Mutating a nanobody against a RidA family protein

The target is a RidA family protein: MQRAAITDAKTIGPYSPAQQVGNFLFVSGQIGLNTLTGKLESQDIETETRQVLVNLMGILQSAGYDSSNVVSTNVYLKDINDFVKMNVVYAKYFQEGNYPTRATVQVAALPKDARIEISAIAYKSNKK

The starting nanobody, numbered sequentially along its chain, is: DVQLVESGGGLVQPGGSLRLSCAASGRSISFINVGWFRQAPGKAREFVVAISGLGDTEDAVSLEGRFTISRDNAKNTVYLQINSLRPEDTAVYYCASIVRTNGGPPEDEEVWDYWGQGTLVTVSS

The two are predicted to dock like this:
Amino acid sequence: MQRAAITDAKTIGPYSPAQQVGNFLFVSGQIGLNTLTGKLESQDIETETRQVLVNLMGILQSAGYDSSNVVSTNVYLKDINDFVKMNVVYAKYFQEGNYPTRATVQVAALPKDARIEISAIAYKSNKK
Amino acid sequence: DVQLVESGGGLVQPGGSLRLSCAASGRSISFINVGWFRQAPGKAREFVVAISGLGDTEDAVSLEGRFTISRDNAKNTVYLQINSLRPEDTAVYYCASIVRTNGGPPEDEEVWDYWGQGTLVTVSS
């Protein structure tokens, strides 16, 4: 079984941005860091969710994957009351009728006092 | 990975305007940061302005708002509008991109992963 770290993305801790194992890509949880500044600058959940998903799509793209390849996500919210607003933004990054599986939970805290973190698993068949 | 091709440089008169283009290929500009640097003769290359995949911008503090960045996602192209041109704006202008999710300060050219060839802007007097 072959394993490769995705080296295009820079991290701030002891983890890979993503690991490719065969046809699977395992993407580390993304928080809404502004990639120009490296800071968490979003003022509300909608803007922060958008930043998280853009960061996630950037990692997918760097590994040759896209949002249609995402089969599963986990969403971690600081405040579960943000669920509806988060969903409105989240839905724009995936195709209706082909959403990934998902779990959404409230957590006690997230790194850098973030409002949301999303991790993902993607799959792409080599036979196409 | 990302290929960047600048165009639009040339000779202009002081007080004029110019629009530079940076055509990107290999990745969607909707998911990366793109920016402009410039290098005047005999000087270090300096940061001008950048735009994120979401359209957020960061400008160099010293440029007084004369430089405006924009993008066209359909053409995968980023633009630099330069207004009120001055002789000190004479430089080679470089398009660059950051694909990292934990970007450092945009003024630090070491954080930029991919670079175009540059386009020369000359402001005569």
């Amino acid at each position: 079984m072959q394993r490769a770290a995705i080296t295009d993305a820079k991290t701030i801790g002891p983890y890979s941005p993503a690991q490719q194992v065969g046809n699977f890509l395992f993407v580390s949880g993304q928080i809404g860091l502004n990639t120009l500044t490296g800071k968490l600058e979003s003022q509300d959940i909608e803007t922060e969710t958008r930043q998280v998903l853009v960061n996630l799509m950037g990692i997918l793209q760097s590994a040759g994957y896209d949002s249609s390849n995402v089969v599963s996500t986990n969403v971690y919210l600081k405040d579960i009351n943000d669920f509806v607003k988060m969903n409105v933004v989240y839905a724009k990054y995936f195709q209706e009728g082909n959403y990934p599986t998902r779990a959404t939970v409230q957590v006690a805290a997230l790194p850098k006092d973030a409002r949301i973190e999303i991790s993902a698993i993607a799959y792409k068949s080599n036979k196409k | 990975d990302v290929q960047l091709v600048e165009s639009g440089g040339g000779l202009v008169q002081p007080g004029g305007s110019l629009r530079l283009s940076c055509a990107a290929s290999g990745r969607s500009i909707s998911f990366i940061n793109v920016g402009w640097f410039r290098q005047a003769p005999g000087k270090a290359r300096e940061f001008v302005v950048a735009i994120s995949g979401l359209g957020d911008t960061e400008d160099a503090v010293s440029l007084e708002g004369r430089f405006t960045i924009s993008r066209d996602n359909a053409k995968n192209t980023v633009y630099l509008q330069i207004n009120s041109l001055r002789p000190e704006d004479t430089a080679v202008y470089y398009c660059a991109s950051i694909v990292r999710t934990n970007g450092g300060p945009p003024e630090d050219e070491e954080v930029w992963d991919y670079w175009g060839q540059g386009t020369l802007v000359t402001v005569s007097s």

All structures and binding outcomes here come from computational prediction rather than measurement.

Binder V99, in CDR3, touches target D8. Could you tell me whether V99->Y is likely to hurt the interaction?

Prediction: No, it should help, and Y99 enters the baseline. Tyrosine keeps the D8 contact and reaches target G58, probably covering helix surface that valine is too short to reach.

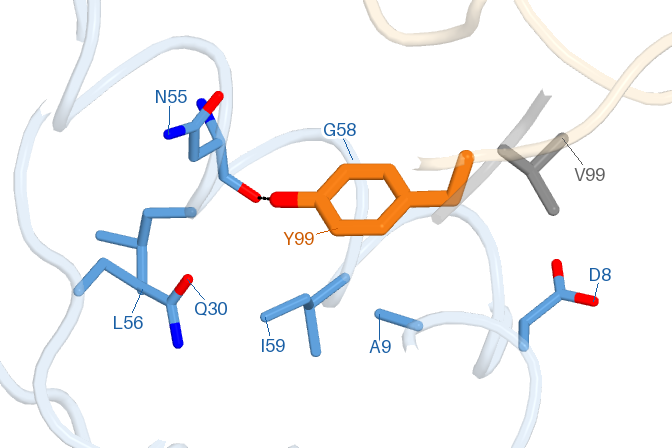
V99->Y near target D8 and G58, with the old side chain gray, the new one orange and target residues blue. In every panel, a dashed line is a polar contact in that particular model; the text counts only contacts that most of the models share.

Binder L54, in CDR2, lies against target R50, Q51 and V54. Would you expect L54->N to destabilise the complex?

Prediction: Yes, the complex is likely destabilised, so L54 stays. Asparagine hydrogen-bonds to Q51 but loses R50 and V54, while binder W112 gains contact with target L36. These gains apparently cannot replace leucine's nonpolar packing.

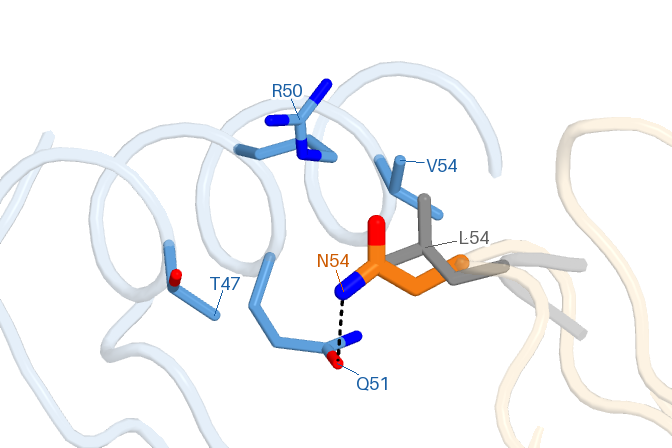
L54->N beside target R50, Q51 and V54.

Binder N33, in CDR1, hydrogen-bonds to the backbone and side chain of target T35 and touches L36. Should N33->Y go into the affinity-maturation round?

Prediction: No; it seems to undermine modelled binding severely and is dropped. The nanobody cannot be placed reliably on the target. A bulky ring probably cannot reproduce the small amide's hydrogen bonds.

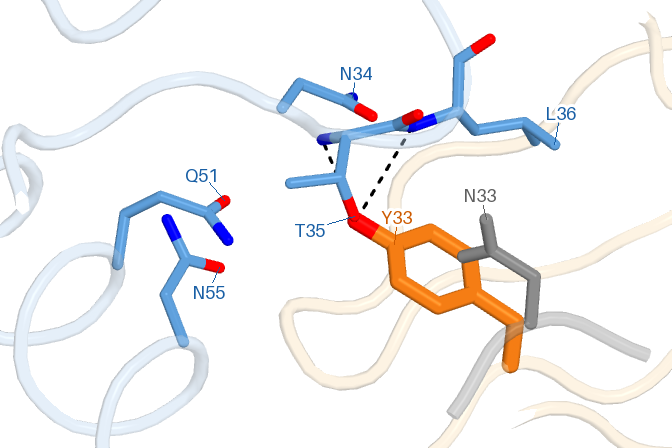
N33->Y beside target N34, T35 and L36.

Binder F31, in CDR1, rests on target helix residues V54 and M57. Rate F31->I: helps, hurts, or neutral?

Prediction: Hurts badly, and F31 stays. No dependable model of the complex emerges. Isoleucine is also hydrophobic, so the ring's flat shape and reach may be what matter.

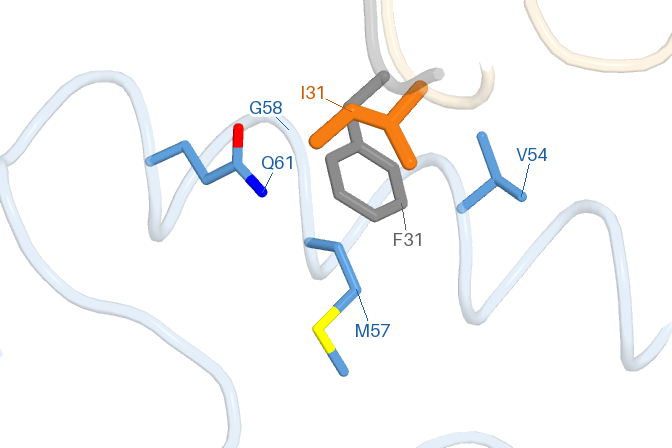
F31->I near target V54, M57 and G58.

Binder N33 hydrogen-bonds to target T35, and it joins CDR2 residues A50 and S52 around target L36. Is N33->D + A50->M + S52->Q likely to hurt the interaction?

Prediction: Yes, it likely hurts greatly, and the baseline stands. The binding geometry becomes uncertain. A charge beside T35 or crowding around L36 could be responsible, but the mutations are not tested separately.

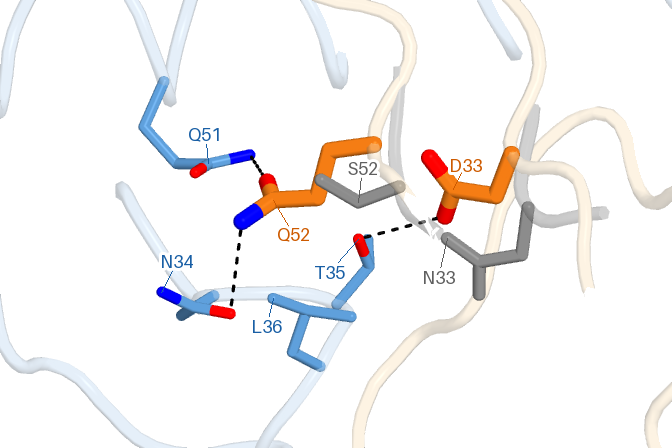
S52->Q and N33->D near target T35 and L36.

Binder L54 still covers target R50, Q51 and V54. Would you expect L54->H to destabilise the complex?

Prediction: Yes, it is likely much less stable, so leucine remains. There is no trustworthy arrangement to inspect. Together with the asparagine result, this suggests that the site prefers a nonpolar side chain.

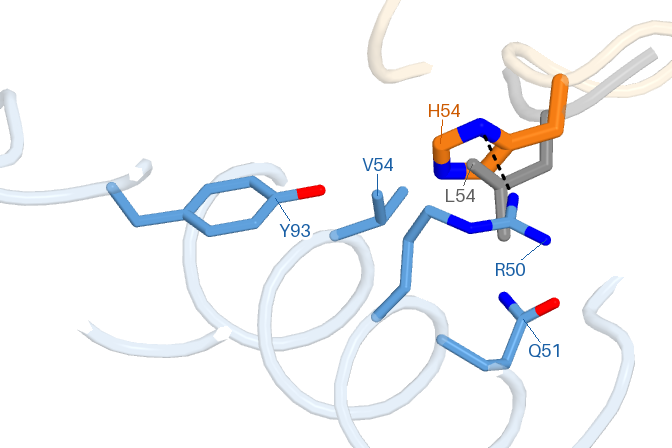
L54->H near target R50, Q51 and V54.

Binder Y99 contacts target D8 and G58. Should Y99->L go into the affinity-maturation round?

Prediction: Yes; it seems to boost computed binding, and L99 joins the baseline. Leucine keeps both contacts and adds target A9 and I59, while binder N102 gains contact with target T11. Leucine plausibly fits between loop and helix better than short valine or flat tyrosine.

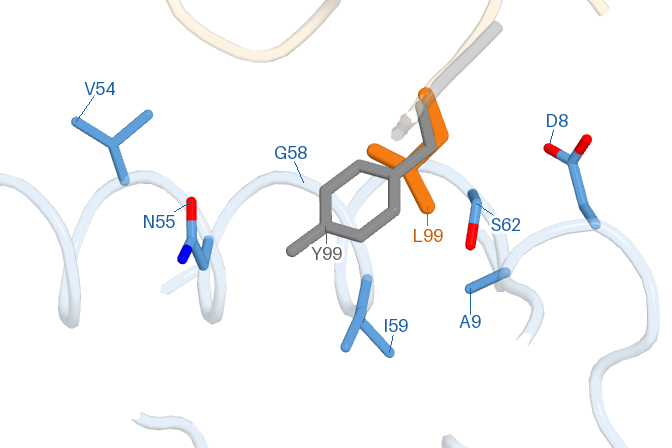
Y99->L among target D8, A9, G58 and I59.

Binder D56, in CDR2, only grazes target N34, L36 and Q51. Rate D56->E: helps, hurts, or neutral?

Prediction: Hurts substantially, so D56 stays. Glutamate hydrogen-bonds to N34, but binder E58 loses target T37 and binder L99 loses target I59. The longer side chain may make its bond at the cost of shifting the nanobody.

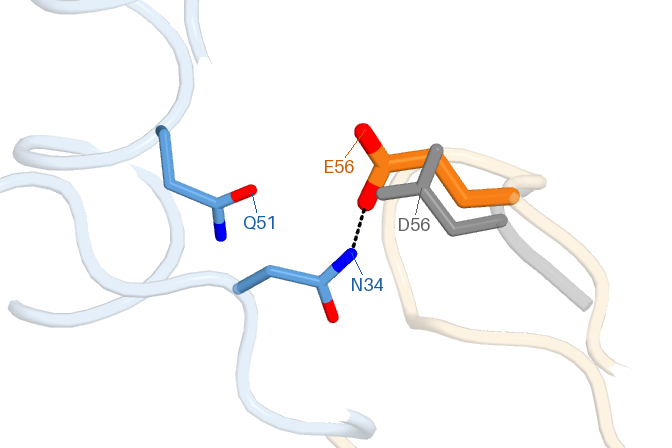
D56->E near target N34 and Q51.

Binder F31 now lies across target V54, M57 and G58. Could you say whether F31->N is likely to hurt the interaction?

Prediction: Yes, it likely does great harm and is discarded. The nanobody finds no convincing placement. A small polar amide is presumably a poor cover for this nonpolar helix face.

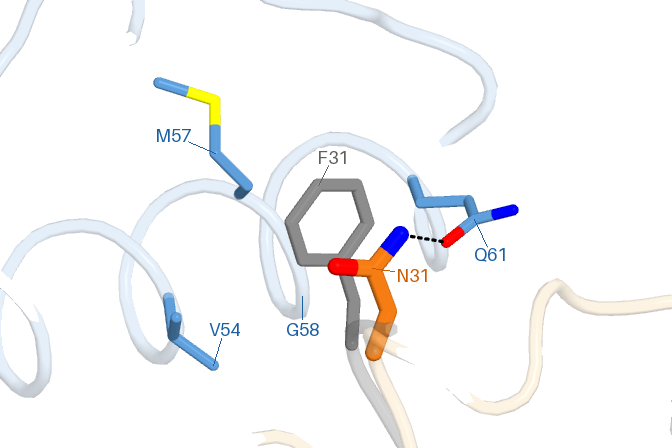
F31->N beside target V54, M57 and G58.

Binder D56 skims target N34, L36 and Q51, and binder L99 contacts target D8, A9, G58 and I59. In CDR3, N102 touches target K10 and hydrogen-bonds to the T11 backbone. Would you expect D56->A + L99->F + N102->G to destabilise the complex?

Prediction: Yes, stability likely falls, and the baseline holds. F99 retains only D8, while A56 and G102 make glancing contacts. Binder R100 loses target Q30 and T35, and binder T101 loses its backbone bond to T35. Losing leucine's fit is a plausible cause, though not an isolated one.

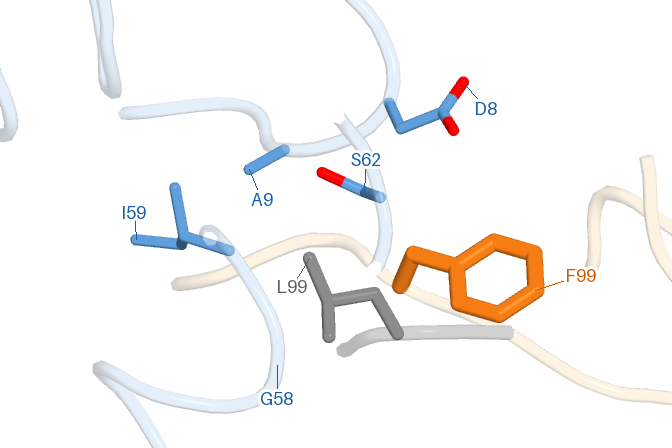
L99->F among target D8, A9, G58 and I59.

Binder F31 covers target V54, M57 and G58, and binder S52 meets target L36. In CDR3, R100 hydrogen-bonds to target Q30 and touches T35. Should F31->W + S52->Y + R100->K go into the affinity-maturation round?

Prediction: No; expected binding falls sharply, and none is kept. The complex cannot be modelled with confidence. The two enlarged side chains may crowd the interface, although the lysine could also contribute.

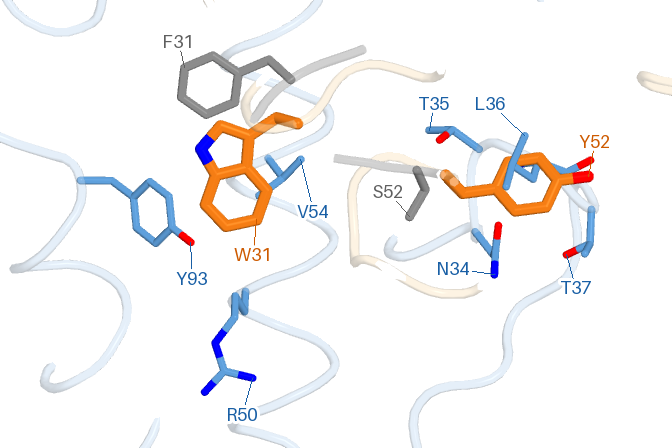
F31->W and S52->Y laid onto the earlier design's pose, near target T35, L36 and V54.

Binder F31 sits on target V54, M57 and G58, binder R100 meets target Q30 and T35, and binder N102 meets target K10 and T11. Rate F31->Y + R100->H + N102->G: helps, hurts, or neutral?

Prediction: Helps, and all three enter the baseline. Y31 preserves the helix contacts, H100 keeps T35 without the Q30 bond, and G102 merely brushes K10. Binder L99 gains a backbone hydrogen bond to target T35, while binder N33 loses its packing against T35 but stays hydrogen-bonded to it. CDR3 may settle more comfortably, but no single mutation can take the credit.

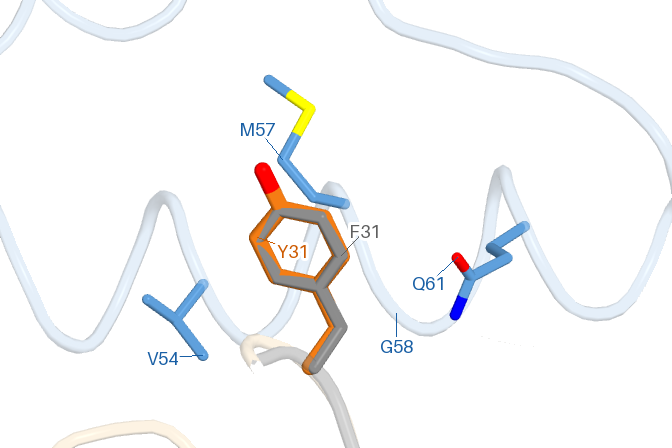
F31->Y beside target V54, M57 and G58.

Binder I51, in CDR2, and G102 lightly touch target L36 and K10, respectively. In CDR3, Y114 hydrogen-bonds to target D8. Is I51->W + G102->I + Y114->R likely to hurt the interaction?

Prediction: Yes, it likely hurts severely, leaving the baseline unchanged. No reliable docking results. Added bulk, lost glycine flexibility or removal of the tyrosine's bond could each be involved.

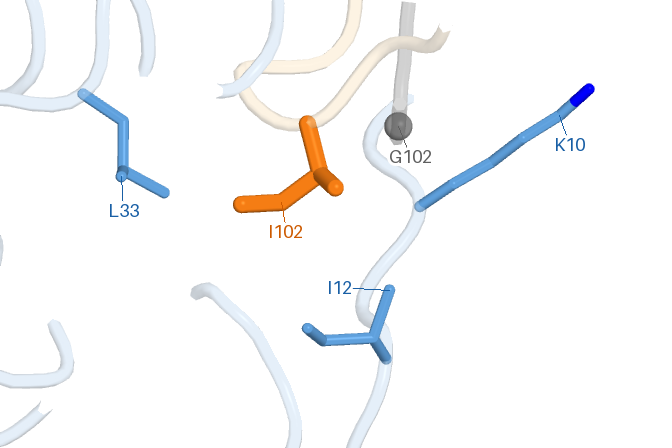
G102->I near target K10, I12 and L33.

Binder W112, in CDR3, presses against target L36. Would you expect W112->Y to destabilise the complex?

Prediction: Yes, it is likely strongly destabilised, so W112 stays. Tyrosine makes no consistent target contact. Binder A50 loses target L36 and binder L99 loses target A9 and its T35 bond, although binder D56 gains a hydrogen bond to target N34. The larger ring probably both reaches L36 and supports its own neighbours.

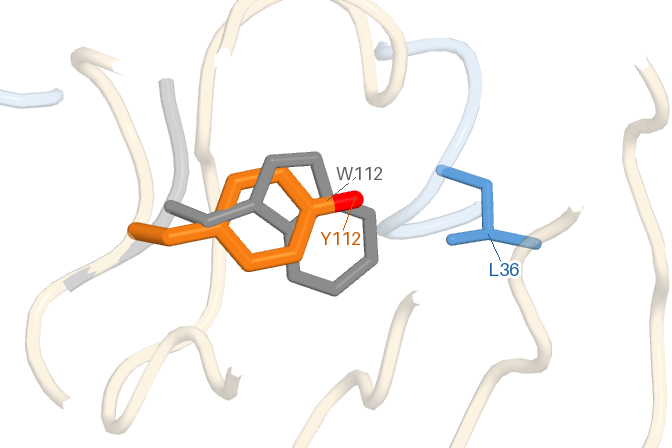
W112->Y beside target L36.

Binder S30, in CDR1, grazes target V54. Binder I51 brushes target L36, on which P106 of CDR3 rests. Should S30->P + I51->K + P106->I go into the affinity-maturation round?

Prediction: No; modelled binding seems far weaker, and the set is dropped. P30 has no lasting contact, K51 still brushes L36, and I106 still rests on it. Binder E58 loses target L36 and T37. The contacts at the mutated sites hardly explain so large a decline.

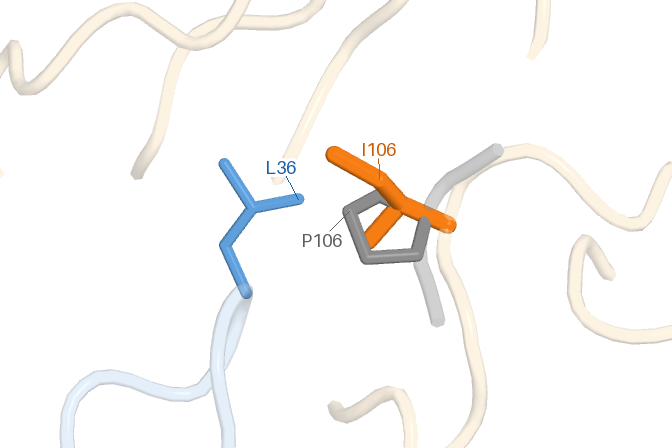
P106->I beside target L36.

Binder I98, in CDR3, makes only slight contact with target K10. Rate I98->F: helps, hurts, or neutral?

Prediction: Roughly neutral, and the baseline keeps I98. Phenylalanine reaches target L36, binder N33 regains packing against target T35, and binder H100 adds target N55 and I59. However, binder L99 loses its bond to T35, and binder T101 loses bonds to the T35 and L36 backbone. The gains and losses of this step seem to cancel.

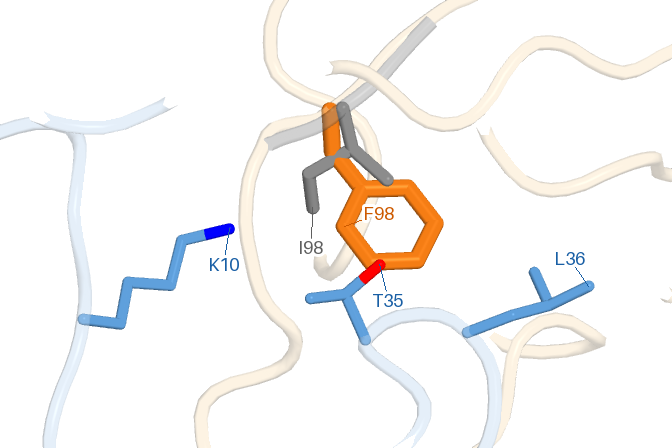
I98->F near target K10, T35 and L36.

Binder N33 hydrogen-bonds to target T35, which binder H100 also touches, while binder N33 and S52 both contact target L36. Could you tell me whether N33->K + S52->T + H100->F is likely to hurt the interaction?

Prediction: Yes, it likely hurts a great deal and is not adopted. The nanobody's position becomes uncertain. Losing N33's hydrogen bonds would fit the other steps that replace it, though the accompanying mutations may matter too.

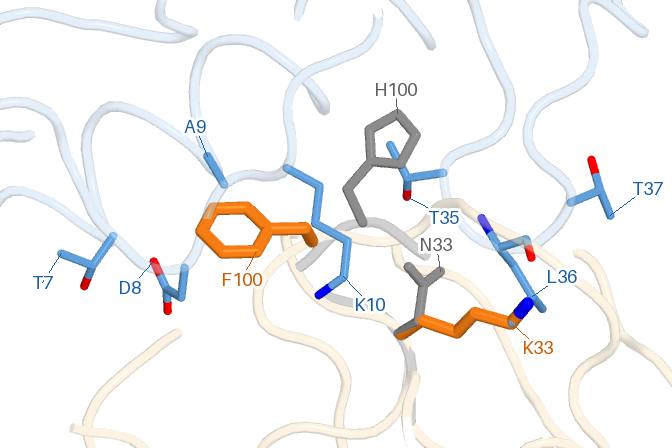
H100->F and N33->K laid onto the earlier design's pose, near target K10, T35 and L36.

The best design carries F31->Y + V99->L + R100->H + N102->G. It is predicted to bind far better than the start, with moderate confidence in its modelled interface.

Its sequence is: DVQLVESGGGLVQPGGSLRLSCAASGRSISYINVGWFRQAPGKAREFVVAISGLGDTEDAVSLEGRFTISRDNAKNTVYLQINSLRPEDTAVYYCASILHTGGGPPEDEEVWDYWGQGTLVTVSS

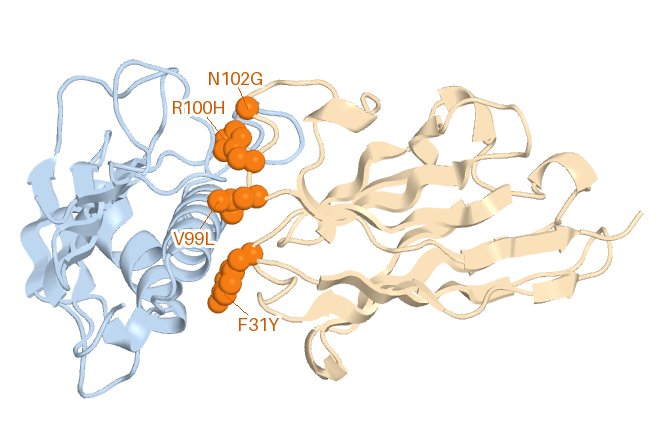
The final complex, with the target pale blue, the binder pale orange and side chains that differ from the start as orange spheres.

On the target's helix, the predictions favor well-fitted hydrophobic side chains. These are phenylalanine or tyrosine at binder position 31 over target V54, M57 and G58, leucine at binder 54 against target R50, Q51 and V54, and leucine at binder 99 between target A9, G58 and I59.

At the target's T35 and L36 loop, they favor hydrogen bonds from binder N33 and T101, with small A50 and S52, large W112, and E58 and P106 surrounding L36. Binder H100 and G102 are supported only in combination with Y31. The best design also pairs binder R27 and Y114 with target D8, and binder D113 with target K10, though no step tests these polar contacts alone.

The predictions argue against nonaromatic residues at binder position 31, polar ones at 54, replacing N33, shrinking W112 and lengthening D56. On this target, a new hydrogen bond does not appear to make up for disturbing the packing on the helix or around L36.